Engineer: A phenylalanine stands out on the helix beside the N-terminal strand of our target, TsaE, a tRNA threonylcarbamoyladenosine biosynthesis protein from the Bacteroidota/Chlorobiota group.

The target reads: MTSLRSHSAEETMRFGNTFALSLKRGDVVAFIGELGSGKTHFISGVCAGLGAHGHISSPTFTIINEYPADGFSVVHIDLYRIVSRADFAELGIGEYFNDRSICLIEWGERIIDYLPDEYVKVKLTYGAEDSERLITIDQVLRESKKASGVVA

The starting 94-residue minibinder reads: MTAEELAKLTAKEAVEYAKENDIEGLEIIFADAKDEDGELIPTSSSTVILSENEEIQKKQFLLALLILRNAIKEGIPLEVELIPKKGKKKKKKR

Modelled complex:
């Protein structure tokens, strides 16, 4: 577990920029946090650090935005409006889990069953002070779905 | 080990160092200023509890070292502490 304590939106964005440098093609990042917790600032920093080209904004209505970078794509996914498991399957989100993309998934806790066995979880919460944000970063490595996959 | 020395390691080297020195964690404290006694007045921090899984641990160090290097480059006052496993802290002598 890695914990970051930020005391400004600008610092949260800078942490996102630095975090981006630890990512490689094929990485999937699931973001968890309430509205106003700093997800947008952190993700903005991540996109900048990855060298994503174009106007970066949360894809709340489009659900999925792709941005070209140097040698890979940054795929920004916002699941705020998607709550059905059938919708997740039909969206084909798993097709973006490949070695030519880095996926940034807002509200990623909603699709844990579809995430690869190895992913990064970023949780943002309010701190003790108005400007303070607590950011936890966990590298998740699940034992594959061997218990459920064996039956299939 | 100093912040500057740690910042020069690769993530792989940091994993090896932590193993050789029985390190279970890392703390980086950032500050805008120091008080009259020279103590940091903390504003932000990074805390790492190292995984027993070496591949995860390497990724933890990769991020921690990037944060550390960026802070040094920007001249942000900071303090680094390597957290030893319990009961092993006083065994260093080489």
């Amino acid at each position: 577990m890695t914990s970051l304590r930020s005391h400004s939106a600008e610092e949260t964005m800078r942490f996102g920029n630095t975090f981006a440098l630890s990512l490689k093609r094929g990485d999937v990042v699931a973001f968890i946090g309430e509205l106003g917790s700093g997800k947008t600032h952190f993700i903005s920093g991540v996109c900048a650090g990855l060298g994503a080209h174009g106007h970066i904004s949360s894809p709340t209505f489009t659900i999925i935005n792709e941005y070209p970078a140097d040698g890979f794509s940054v795929v920004h996914i916002d699941l705020y409006r998607i709550v059905s498991r059938a919708d997740f399957a039909e969206l084909g989100i798993g097709e973006y889990f490949n070695d030519r993309s880095i996926c940034l998934i807002e509200w990623g806790e909603r699709i844990i069953d579809y995430l690869p066995d190895e992913y990064v979880k970023v949780k943002l919460t309010y701190g003790a002070e108005d400007s303070e944000r607590l950011i936890t970063i966990d590298q998740v490595l699940r034992e594959s779905k061997k218990a459920s996959g064996v039956v299939a | 080990m100093t912040a500057e020395e740690l910042a020069k390691l690769t993530a792989k080297e940091a994993v090896e160092y932590a193993k050789e020195n029985d390190i279970e964690g890392l703390e980086i404290i950032f500050a805008d200023a120091k008080d009259e006694d020279g103590e940091l007045i903390p504003t932000s921090s990074s805390t790492v509890i190292l995984s027993e899984n070496e591949e995860i641990q390497k990724k933890q160090f990769l991020l921690a070292l990037l944060i550390l290097r960026n802070a040094i480059k920007e001249g942000i006052p900071l303090e680094v502490e390597l957290i030893p496993k319990k009961g092993k802290k006083k065994k260093k002598k080489r």

Analyst: That is target F15. The binder's second strand pairs with target residues M1 to R5, and its third helix lies against target T18, F19, L21 and S22. Every structure and effect here is computed by comparing predicted interfaces, and none is measured.

Engineer: The first design changes the binder with D32L and L63V. D32 has no steady contact, while L63 rests on target F19, S22 and I137. Is the predicted binding tighter, looser or the same?

Analyst: Looser, with no reliable placement on the target. Valine may be too short for that largely hydrophobic patch, though D32L could contribute.

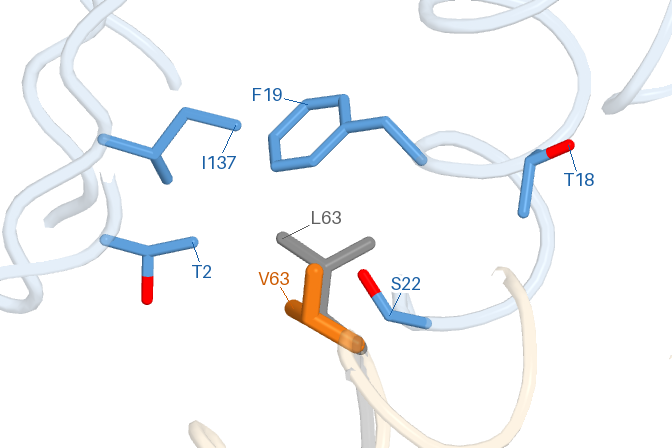
L63V on the earlier pose near target F19, S22 and I137, with the old side chain gray, the new one orange and target residues blue. Throughout, dashed lines are the polar contacts of just the one model drawn; the discussion ignores those that don't recur across predictions.

Engineer: Next come S46E, V48L and I49L. S46 grazes target T2, S3 and L4, V48 lies on T2, and I49 pairs its backbone with M1. Does this design gain or lose predicted affinity?

Analyst: It loses affinity, and its position is uncertain. Leucine favors strands less than valine or isoleucine, which may weaken the pairing.

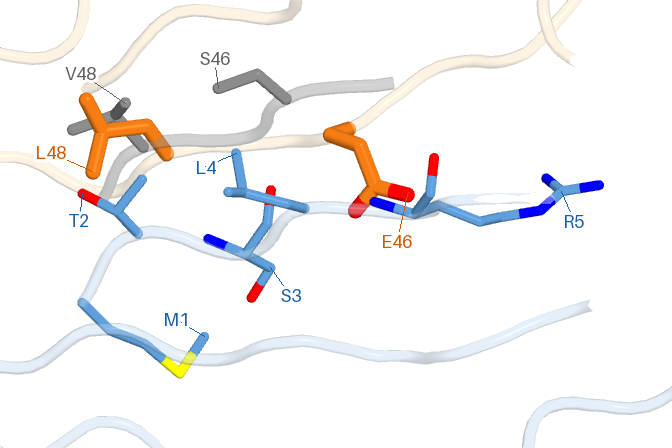
S46E and V48L on the earlier pose, beside target M1 to R5.

Engineer: Would F30W, I49L and L63N make the binder better? F30 brushes target F15, I49 pairs with M1, and L63 covers F19, S22 and I137.

Analyst: Probably not; it looks worse, and no dependable complex emerges. Polar asparagine seems ill suited to that patch, but any of these changes could be responsible.

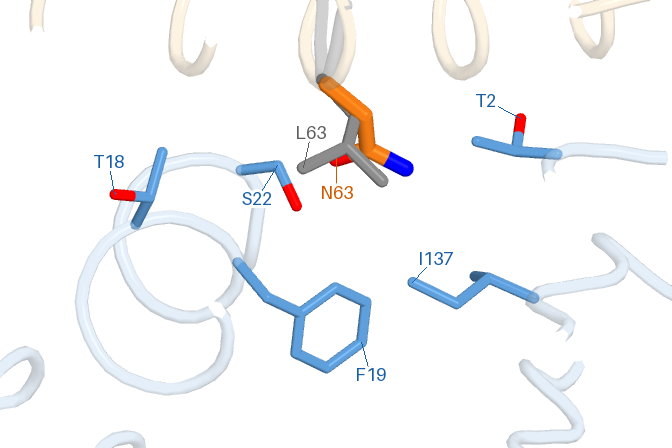
L63N on the earlier pose, near target F19, S22 and I137.

Engineer: S44 hydrogen-bonds to target E11, N53 skims L141, and I56 leans on Q139. Is modelled binding lower or higher after S44E, N53I and I56L?

Analyst: Lower, without a trustworthy pose. One plausible cause is that glutamate replaces a hydrogen-bond donor with a charge that repels target E11.

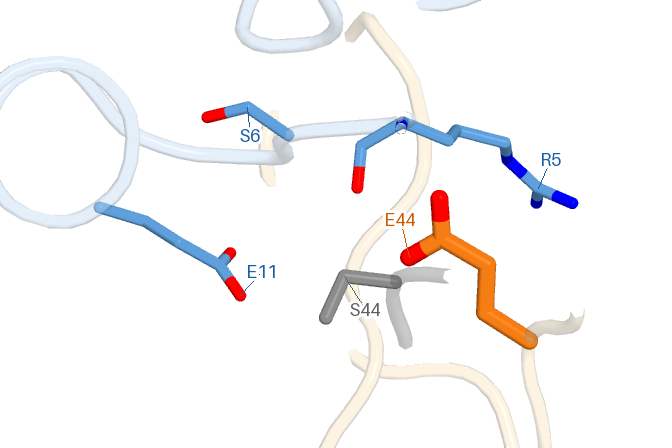
S44E on the earlier pose, near target R5, S6 and E11.

Engineer: L66 sits on target L21 and S22, and N70 just reaches T18. What is the verdict on L66R with N70R?

Analyst: Looser predicted binding, with the placement unresolved. Arginine may cover target L21 poorly, and the added positive charge may be unwelcome near target R14.

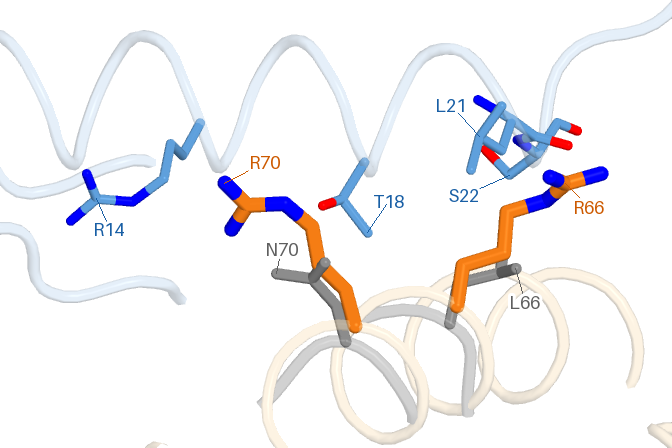
L66R and N70R on the earlier pose, near target R14, T18, L21 and S22.

Engineer: Take S46G, L63E and E74D. S46 lightly meets target T2 to L4, L63 covers F19, S22 and I137, and E74 grazes R14. Is affinity expected to rise or fall?

Analyst: To fall, and the binder finds no definite position. Glycine may loosen the strand, and burying glutamate against target F19 would be costly.

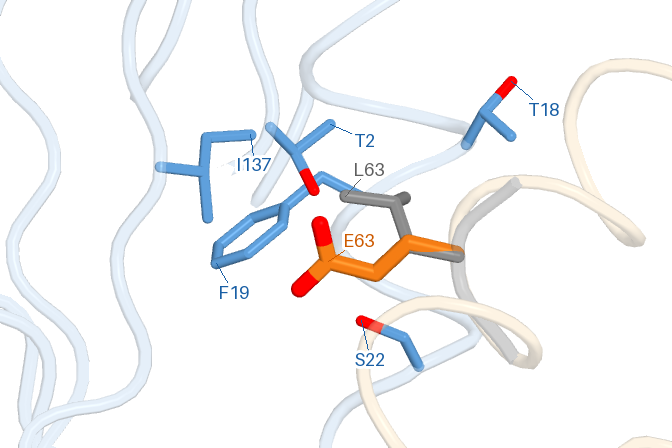
L63E on the earlier pose, near target F19, S22 and I137.

Engineer: Would I49V with L63R improve things? I49 pairs with target M1, and L63 occupies the F19 patch.

Analyst: Probably not; it looks worse, with no credible pose. Valine keeps the strand-friendly branching, so I suspect the arginine. The starting design remains the current lead.

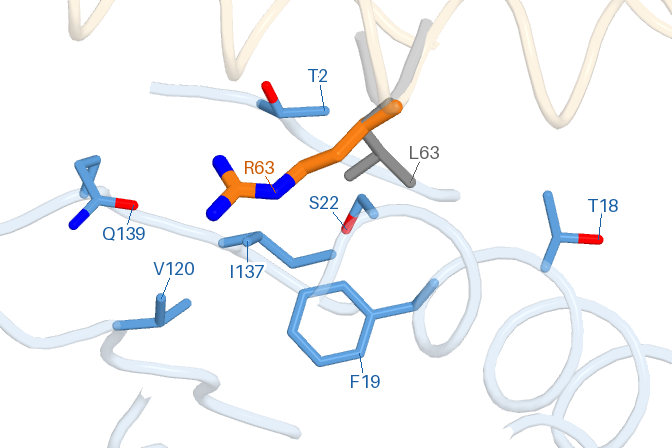
L63R on the earlier pose, near target F19, V120, I137 and Q139.

Engineer: I67 contacts target T18, and K90 has no steady partner. Is predicted binding lower or higher after I67F and K90L?

Analyst: Much higher, so this becomes the current lead. F67 reaches target L4, F15 and F19 as well as T18, although binder L62 leaves target S22. The ring probably fills hydrophobic space between the target's strand and helix. L90 makes no steady contact, but its share isn't isolated.

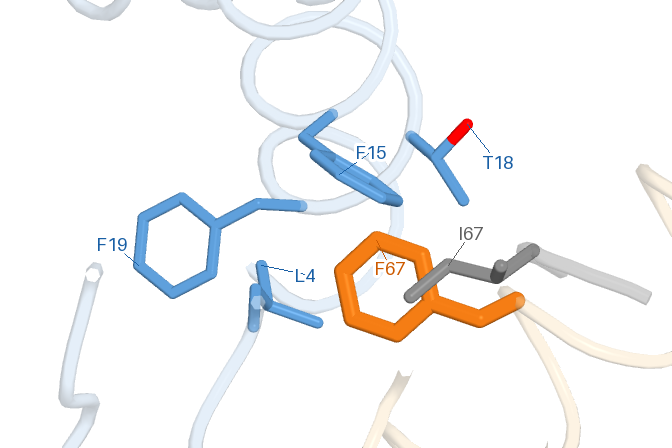
I67F among target L4, F15, T18 and F19.

Engineer: On that lead, consider S44G and S46D. S44 bonds to target E11, and S46 grazes T2 to L4. Tighter, looser or the same?

Analyst: Far looser in the prediction, with no settled pose. Glycine lacks the hydroxyl for target E11, and aspartate is a poor strand former, so both may hurt.

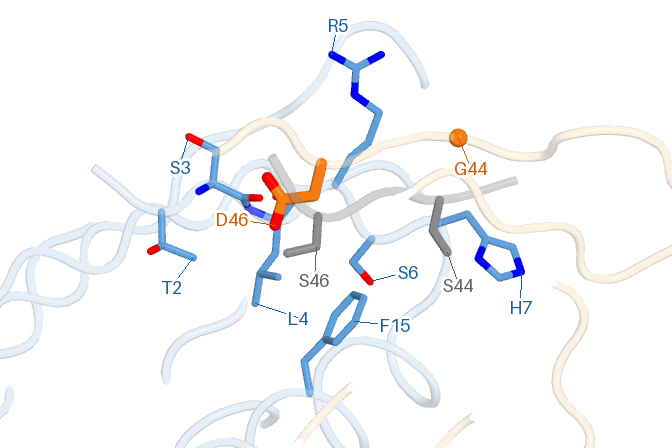
S44G and S46D on the earlier pose, near target T2 to H7 and F15.

Engineer: K58 has no steady contact, and N70 skims target T18. Do K58R and N70L gain or lose modelled affinity?

Analyst: They lose a great deal. L70 settles on target T18 and binder S45 gains a hydrogen bond to target R5, while R58 stays unengaged and binder F30 loses its packing on target F15. These contacts don't readily explain so large a drop.

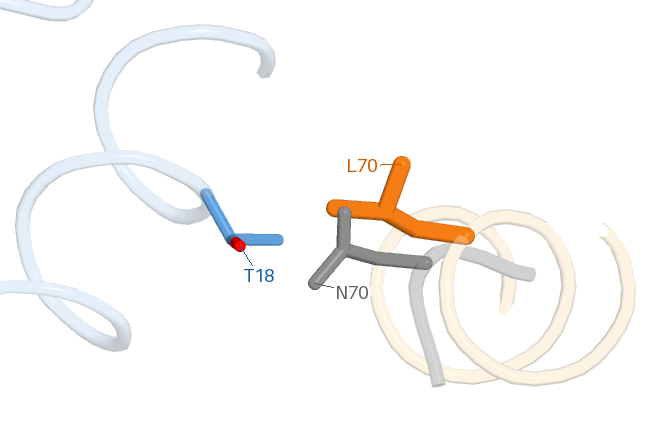
N70L beside target T18.

Engineer: Would S45E, E74R and I76K help? S45 pairs its backbone with target R5, while E74 and I76 have no steady partners in the current lead.

Analyst: Probably, yes, and this becomes the current lead. E45 keeps the pairing, packs and forms a salt bridge with target R5, and hydrogen-bonds to H7. Binder P42 and T43 gain backbone bonds to target H7, and T43 meets E11. R74 lies against target R14 despite their like charges, and K76 stays free. Charge complementarity and longer strand pairing are the likeliest reasons.

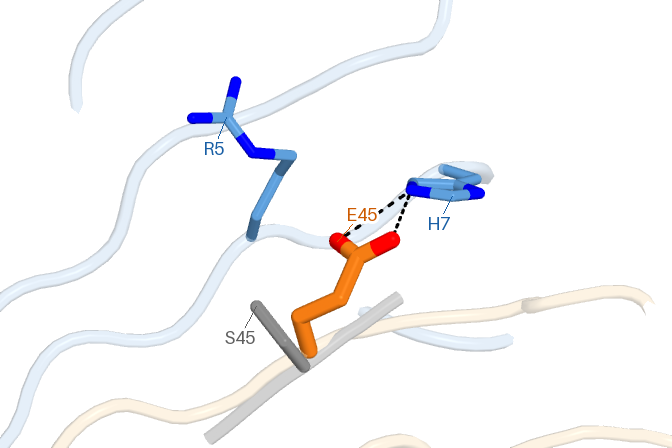
S45E beside target R5 and H7.

Engineer: Now T43V, L66F and F67A. T43 engages target H7 and E11, L66 covers L21 and S22, and F67 contacts L4, F15 and T18. Is expected binding lower or higher?

Analyst: Much lower, and the arrangement becomes uncertain. Alanine probably leaves a cavity where the ring sat, though the other changes may add to the loss.

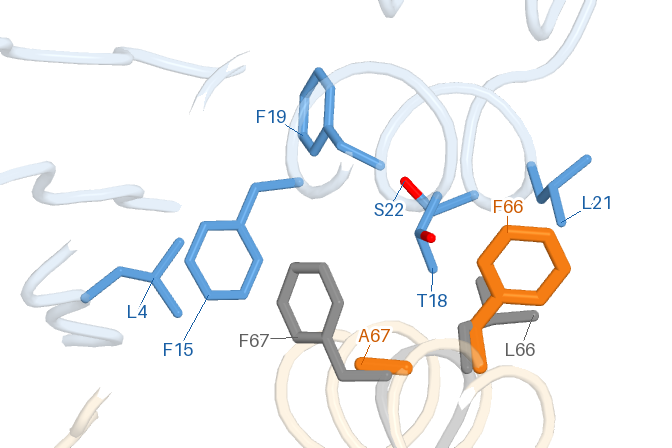
L66F and F67A on the earlier pose, near target L4, F15, T18, L21 and S22.

Engineer: What is the verdict on T43S with V48Y? T43 pairs with target H7 and rests on E11, while V48 only brushes M1 and T2.

Analyst: Predicted binding is far looser. Y48 lies on target T2, but S43 keeps just a backbone bond to H7. Binder P42 and E45 lose their bonds to target H7, and binder F30 loses target F15. Threonine's branching may be what steadies this end of the strand, though tyrosine could also shift it.

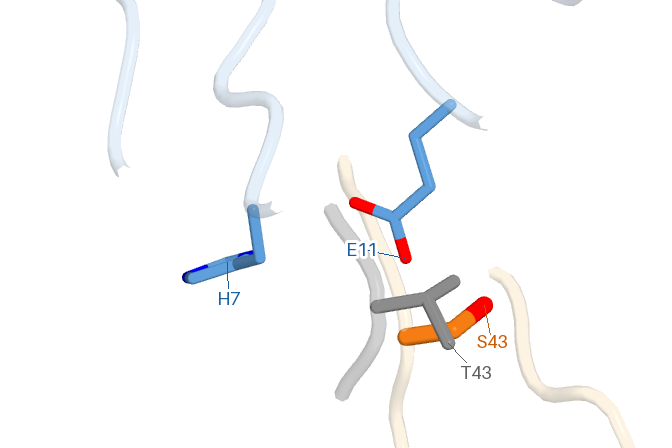
T43S beside target H7 and E11.

Engineer: K59 forms a salt bridge with target E118 and lies on Q139, and L63 covers F19 and I137. Do K59I and L63E raise or lower predicted affinity?

Analyst: They lower it sharply, leaving no reliable pose. Isoleucine cannot make the salt bridge, and glutamate again puts charge on a hydrophobic surface.

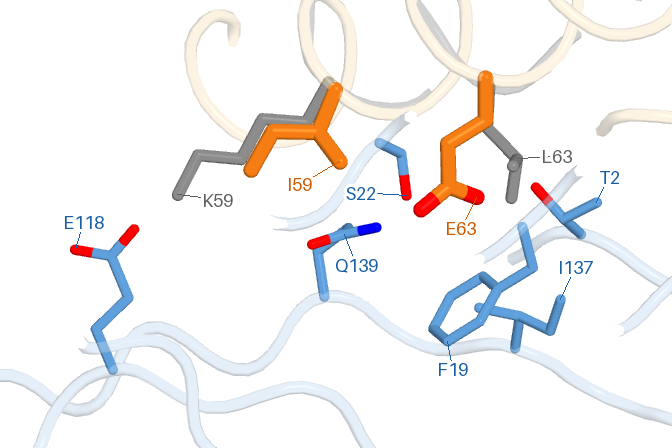
K59I and L63E on the earlier pose, near target F19, E118, I137 and Q139.

Engineer: Would S46A with E52D make the binder better? S46 hydrogen-bonds to the backbone of target S3, and E52 has no steady contact.

Analyst: Probably, yes, and both are kept. A46 only grazes target S3 and L4, and D52 stays unengaged, so the contacts don't explain the gain. Alanine may fit a tight, nonpolar spot without glycine's flexibility.

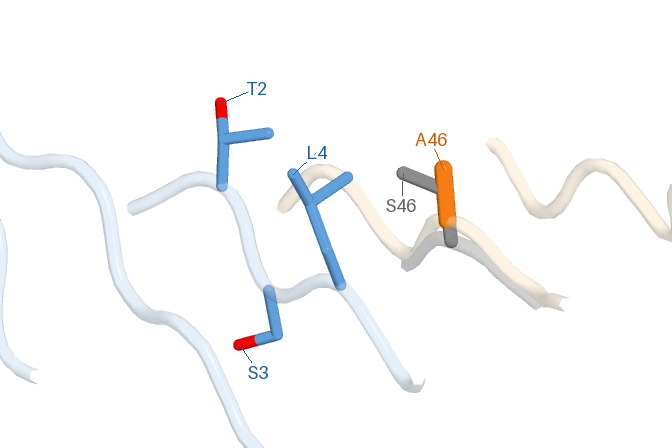
S46A beside target T2, S3 and L4.

Engineer: Which design is best overall?

Analyst: That last one, carrying S45E, S46A, E52D, I67F, E74R, I76K and K90L. Its interface is confidently modelled, and it is predicted to bind far better than the start.

Its sequence is: MTAEELAKLTAKEAVEYAKENDIEGLEIIFADAKDEDGELIPTSEATVILSDNEEIQKKQFLLALLFLRNAIKRGKPLEVELIPKKGKKLKKKR

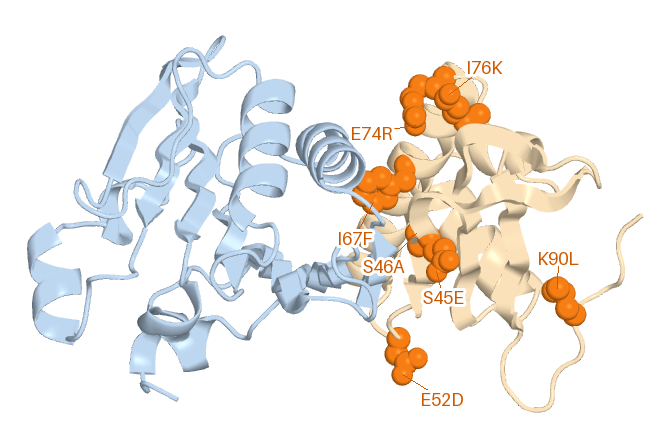
The final complex, with the target pale blue, the binder pale orange and side chains that differ from the start as orange spheres.

Engineer: What does this target want from a binder?

Analyst: The predictions favor a strand whose backbone pairs with target M1, S3, R5 and H7 through binder positions 49, 47, 45 and 43. Along it, they favor threonine at 43, a hydroxyl at 44 for target E11, glutamate at 45 for R5 and alanine at 46.

On the helix, they favor an aromatic ring at 67 against target L4, F15 and T18, leucine at 63 for F19 and I137, leucine at 66 for L21 and S22, and lysine at 59 for E118. Binder F30 adds cover for target F15.

They disfavor shorter, polar or charged residues at 63, alanine at 67, and glycine or acids at 44 and 46. Since changes always come in groups, each single preference remains an inference.